Student: The target is a Spo0E family sporulation regulatory protein-aspartic acid phosphatase from Senegalia massiliensis: MFLNYKMKSLLIVEGVKMKINEKINIFRDELNYLISINANYYEIYKLSIYIDSLILEYYREIKKNKSS

The starting binder is a nanobody, numbered sequentially along its chain: QVQLVESGGGPVEAGGSLRLSCAASGRTSDIALFAWFRQAPGKEREFLSVLFWKSGSASIADSVKGRFTMSRDPAKITVYLQMNGLKPEDTAVYYCAAIDWDNIPDIDSANGYYDWGQGTQVTVSS

Predicted complex (target, then binder):
Amino acid sequence: MFLNYKMKSLLIVEGVKMKINEKINIFRDELNYLISINANYYEIYKLSIYIDSLILEYYREIKKNKSS
Amino acid sequence: QVQLVESGGGPVEAGGSLRLSCAASGRTSDIALFAWFRQAPGKEREFLSVLFWKSGSASIADSVKGRFTMSRDPAKITVYLQMNGLKPEDTAVYYCAAIDWDNIPDIDSANGYYDWGQGTQVTVSS
Repeated sequence: MFLNYKMKSLLIVEGVKMKINEKINIFRDELNYLISINANYYEIYKLSIYIDSLILEYYREIKKNKSS
Repeated sequence: QVQLVESGGGPVEAGGSLRLSCAASGRTSDIALFAWFRQAPGKEREFLSVLFWKSGSASIADSVKGRFTMSRDPAKITVYLQMNGLKPEDTAVYYCAAIDWDNIPDIDSANGYYDWGQGTQVTVSS
């Protein structure tokens, strides 16, 4: 969910950050766009690994909320 | 190296509009996304919007949704923030930022950094 340290801080402080699932959807839409235009494989790869990290963060968040 | 230069700020009356520009130069071929932030006196920087450079697709923070929009001109390697219905609480320094493909952030890392512009002041009078 974080772009870099300062961007992460601003998103958290304002409390108006996108939900993790919204981020996943936005980045998936961009990934699908890159694939559709035959973009550079490096760009597709980098976006794919970032989306995977968001999915993992989402599952960690769900587990944390359910184990009480 | 990427240099970002914001422009278009200034004084404006409440209810007015401004369009901010952020022109990128240098090694711009690696830019993955641009973002707009603002910082009011005594506050932390607030995220406003992000745009994916290749698609031009943008997402806007809920706090300014419906009033602010983000767009680009690919020929000029420039992004814009269109601000409508300005209010005194929109008074802030507005910053443009960019992230390249090498630096797409890691959730658990503090090593993320990206290029920032110098900021442009927006002052909304009542």

What does the site look like?

Tutor: In the binder's CDR2, F52 lies against target I26, F27 and E30, K54 forms a salt bridge with target E43, and S55 hydrogen-bonds to target E30. In CDR3, W101 meets target L34, Y42, E43 and L47, while I104 and P105 rest on target Y50. All structures and binding outcomes here are computed, not measured. Each trial is compared with the incumbent, the best design so far.

Student: Does L33F give this binder better affinity than the starting design has?

Tutor: No, predicted affinity is about equal. In CDR1, L33 has no stable contact, and phenylalanine only grazes target F27. The pose shifts, adding a salt bridge from binder D106 to target K23 among other contacts, but the start remains the incumbent.

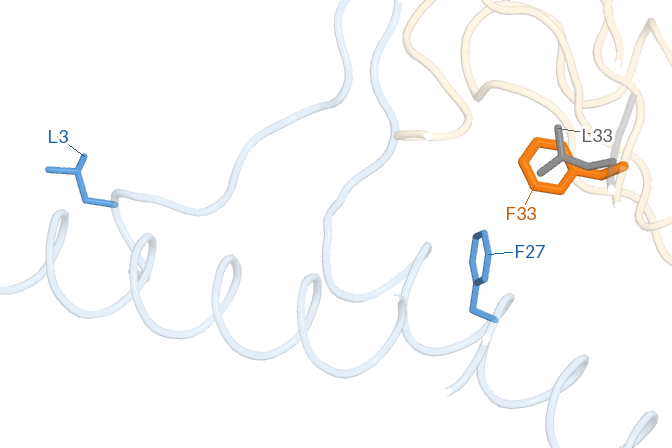
L33F beside target L3 and F27, with the old side chain gray, the new one orange and target residues blue. The close-ups each come from a single predicted structure, whose polar contacts are dashed; the description keeps to bonds found in a majority of the models.

Student: I only have budget for variants that improve binding. Does S55L qualify?

Tutor: It doesn't; predicted binding goes down sharply. Serine hydrogen-bonds to target E30 and touches Y33, whereas the variant cannot be placed reliably. Losing the hydroxyl and adding bulk may both hurt.

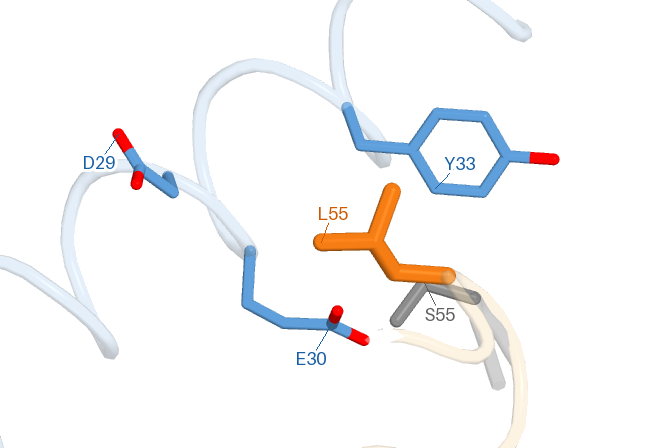
S55L with target D29, E30 and Y33.

Student: Could you help me understand how I107F affects recognition of the target?

Tutor: Modelled recognition looks essentially the same. In CDR3, I107 skims target M1 and K8; in a shifted pose, phenylalanine lies against target M18, K23, I26 and F27. The contacts don't explain why this extra packing brings no gain.

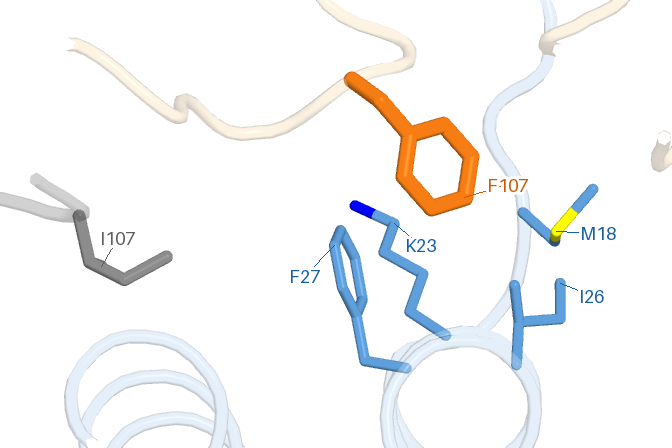
I107F with target M18, K23, I26 and F27, the old binder overlaid on the new pose.

Student: What's the binding outcome of F52V?

Tutor: A large predicted reduction. Phenylalanine spans target I26, F27 and E30, but valine yields no dependable pose. It is probably too short to cover that stretch of helix.

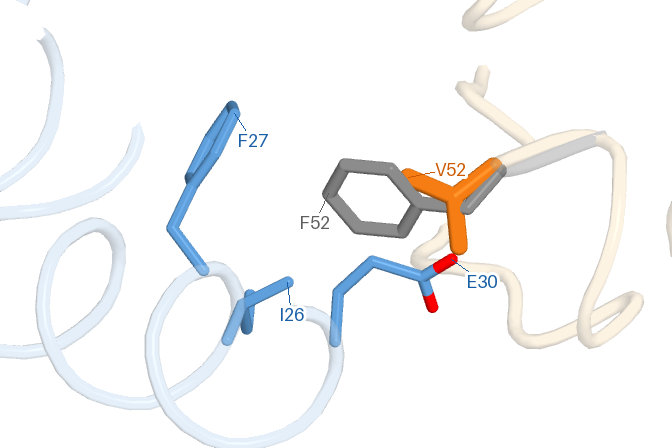
F52V overlaid on the earlier pose, with target I26, F27 and E30.

Student: Determine whether binding rises after A32L/I99L/W101F/G112A.

Tutor: Yes, it is predicted to rise, making this the incumbent. In CDR1, L32 reaches target L47, where alanine had no lasting contact. F101 keeps tryptophan's packing against target L34, E43 and L47, but loses Y42 and the hydrogen bond to E43. CDR3 positions 99 and 112 give up contact with target M7 and N4. The pose shifts, and binder I104 gains target F27. Better hydrophobic coverage may help, but no single substitution can take the credit.

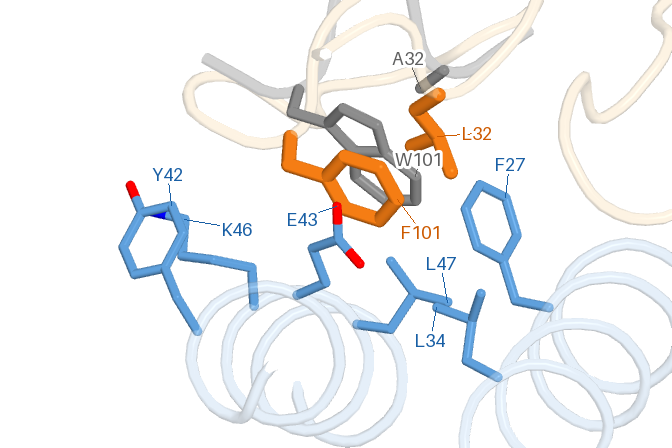
W101F and A32L with target residues including L34, Y42, E43 and L47.

Student: Does S55Y/I104V/P105W/I107F give better affinity than the incumbent has?

Tutor: No, much poorer predicted affinity. The pose moves and the new aromatics all find packing, but Y55 lacks serine's hydrogen bond to target E30. V104 merely brushes target F27, where isoleucine nestled among F27, K46, L47 and Y50. These losses may outweigh the gains, though their effects cannot be separated.

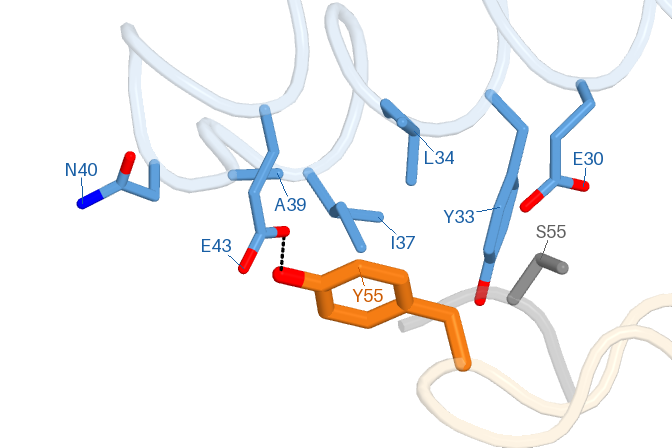
S55Y with target residues including E30, Y33, L34, I37 and E43.

Student: Does F52M qualify for my budget?

Tutor: It doesn't; computed binding goes down. Methionine meets target I26, F27 and E30 just as phenylalanine does, so those contacts don't explain it. Its flexible chain may cost more to hold in place.

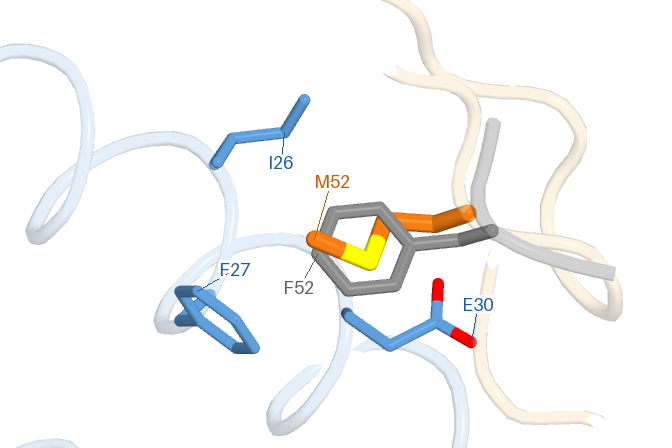
F52M with target I26, F27 and E30.

Student: How does L32Y/F52L/D106T/D108E affect recognition?

Tutor: Recognition suffers badly in the prediction. In CDR3, T106 loses aspartate's salt bridges to target K17 and K23, while E108 preserves its own to K23. Y32 leaves target L47 for F27 and E30, and L52 keeps phenylalanine's partners. Lost charge pairing is a plausible cause, but it isn't isolated.

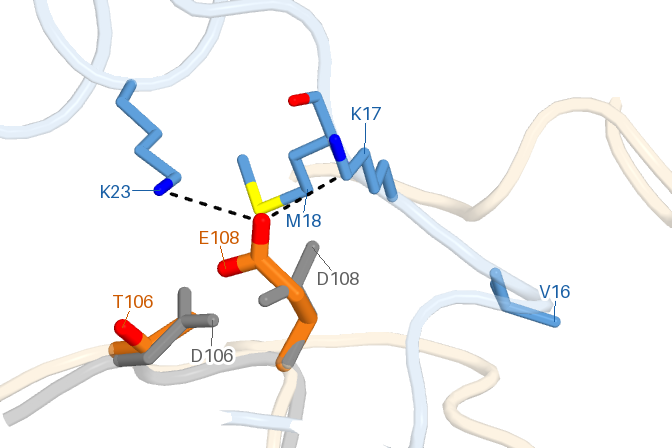
D108E and D106T with target V16, K17, M18 and K23, the old binder overlaid on the new pose.

Student: What's the binding outcome of S109D?

Tutor: A predicted improvement, and it joins the incumbent. Serine at this CDR3 position has no stable contact, and aspartate only grazes target K17, but neighbouring binder D108 gains a salt bridge to that lysine. Extra negative charge probably suits this basic patch.

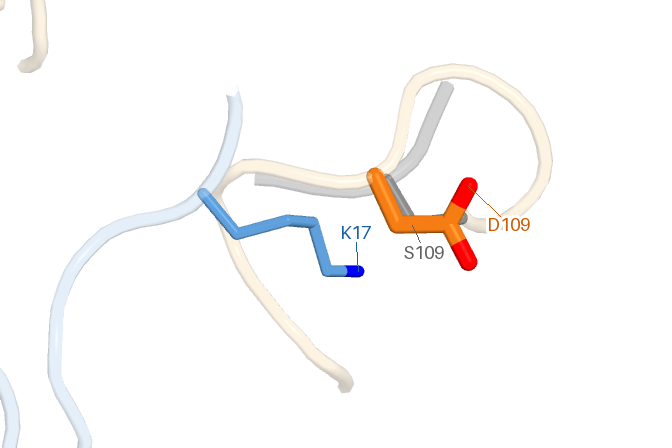
S109D with target K17.

Student: Does binding rise after D102Q?

Tutor: No, predicted binding stays flat, so D102 remains in CDR3. Glutamine loses the hydrogen bond to target Y42 and keeps the backbone one to K46, suggesting that the Y42 bond contributes little.

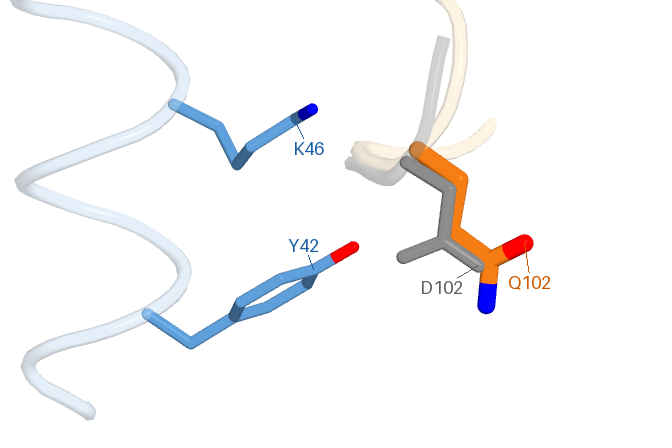
D102Q with target Y42 and K46.

Student: Does F52P give better affinity than the incumbent has?

Tutor: No, far poorer modelled affinity. Proline retains target E30 but loses I26 and F27. Binder L32 and F101 both come off target L47, and binder D30 approaches the like-charged target E43. Proline likely covers too little surface and may distort the loop.

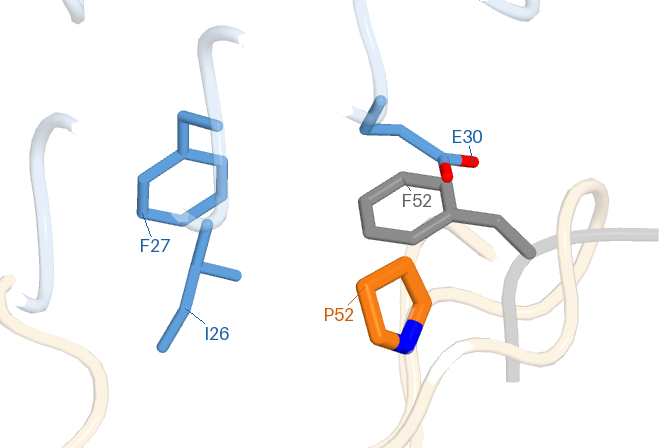
F52P with target I26, F27 and E30.

Student: Does P105G earn a place in my budget?

Tutor: It qualifies; predicted binding goes up, and it is carried forward. Glycine keeps proline's backbone hydrogen bond to target Y50. Binder D106 gains a salt bridge to target K17, while binder D102 loses its backbone bond to target K46. A more flexible CDR3 may position its charges better.

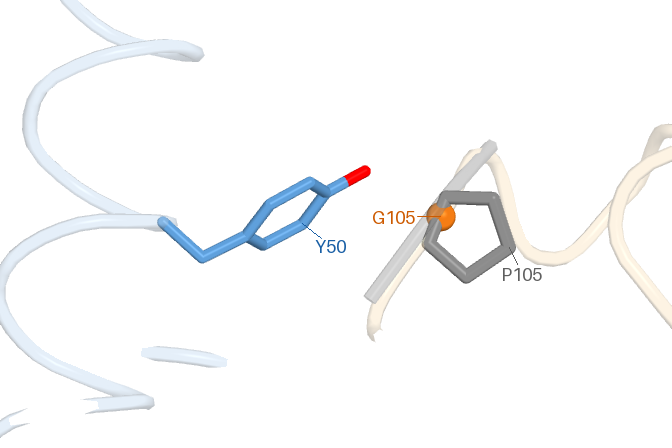
P105G with target Y50.

Student: I wonder what F52E/S55P/F101Y/I107V does to recognition.

Tutor: Predicted recognition suffers severely. In the incumbent, these positions cover target M18, I26, F27, E30, Y33, L34, E43 and L47; the variant has no trustworthy pose to compare. Charge at binder position 52 and the missing hydroxyl at 55 are suspects, but any of the substitutions could contribute.

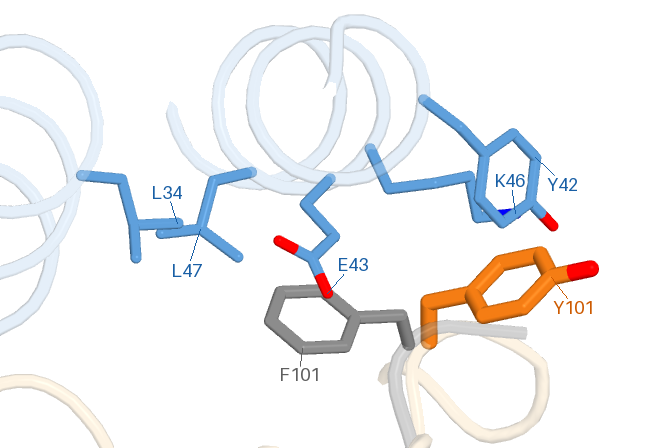
F101Y overlaid on the earlier pose, with target L34, Y42, E43, K46 and L47.

Student: What's the binding outcome of F52L alone?

Tutor: No meaningful shift is predicted, so F52 stays. Leucine also covers target I26, F27 and E30, suggesting that a suitably shaped aliphatic side chain can replace the ring. That points toward the other substitutions in L32Y/F52L/D106T/D108E as the trouble, although the incumbent has since changed.

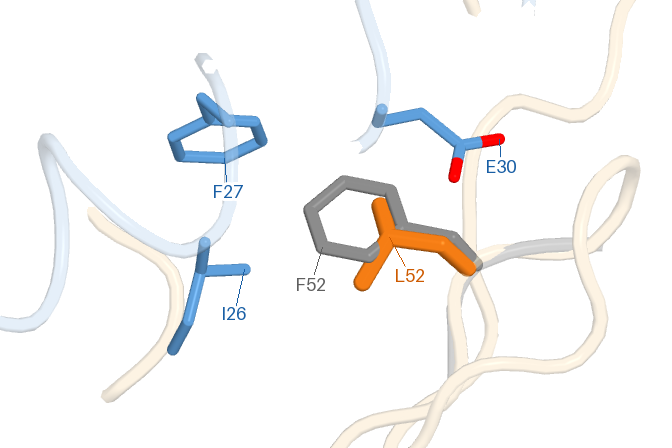
F52L with target I26, F27 and E30.

Student: Determine whether binding rises after F52E alone.

Tutor: No, computed binding falls steeply, and no reliable pose emerges. In phenylalanine's place, a carboxylate would face hydrophobic target I26 and F27 and acidic E30, probably incurring both desolvation and repulsion.

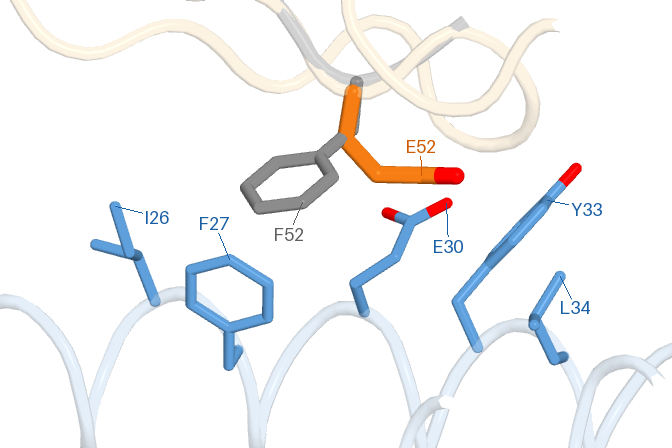
F52E overlaid on the earlier pose, with target I26, F27, E30, Y33 and L34.

Student: Does D102N/D106S/I107Q/D108E give better affinity than the incumbent has?

Tutor: No, much poorer predicted affinity. N102 keeps its contacts with target Y42, but the pose shifts. Binder residues 106 to 108 abandon their salt bridges to target K17 and K23 and their packing against M18 and F27, only skimming target I49, D52, S53 and R60. Removing an acid and a hydrophobe together plausibly unseats this segment.

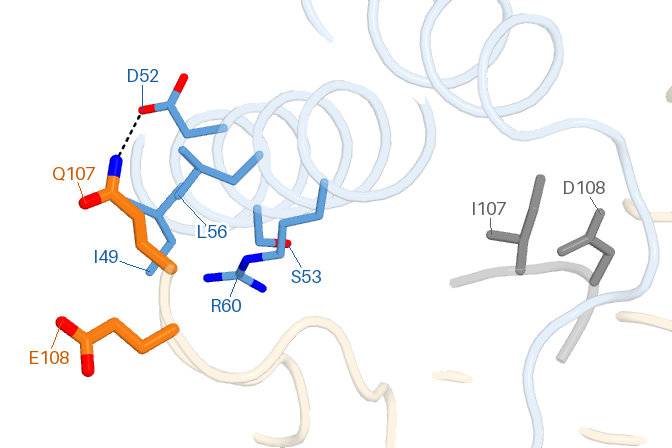
D108E and I107Q with target I49, D52, S53, L56 and R60, the old binder overlaid on the new pose.

Student: Which design is best overall?

Tutor: The one carrying A32L/I99L/W101F/P105G/S109D/G112A. It is predicted to bind far better than the start, with a confidently modelled interface: QVQLVESGGGPVEAGGSLRLSCAASGRTSDILLFAWFRQAPGKEREFLSVLFWKSGSASIADSVKGRFTMSRDPAKITVYLQMNGLKPEDTAVYYCAALDFDNIGDIDDANAYYDWGQGTQVTVSS

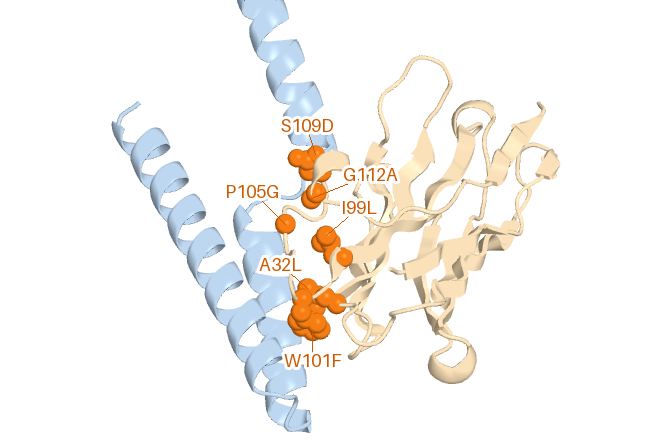
The final complex, with the target pale blue, the binder pale orange and side chains that differ from the start as orange spheres.

Student: So what does this target want from a binder?

Tutor: The predictions favor hydrophobic coverage of its helices, with acids beside its lysines. Binder position 52 wants phenylalanine or leucine against target I26, F27 and E30. Binder L32, F101 and I104 surround target L47, while I107 and framework F47 cover target M18. Small, polar S55 suits target E30, and binder K54 pairs with target E43. In CDR3, the models favor glycine at 105, acids at 106 and 108 facing target K17 and K23, and another aspartate at 109.

They disfavor valine, proline and glutamate at binder position 52, methionine there less strongly, and leucine at 55. Combined substitutions also caution against shrinking binder I104, neutralising D106 or making I107 polar, though none of those effects is isolated.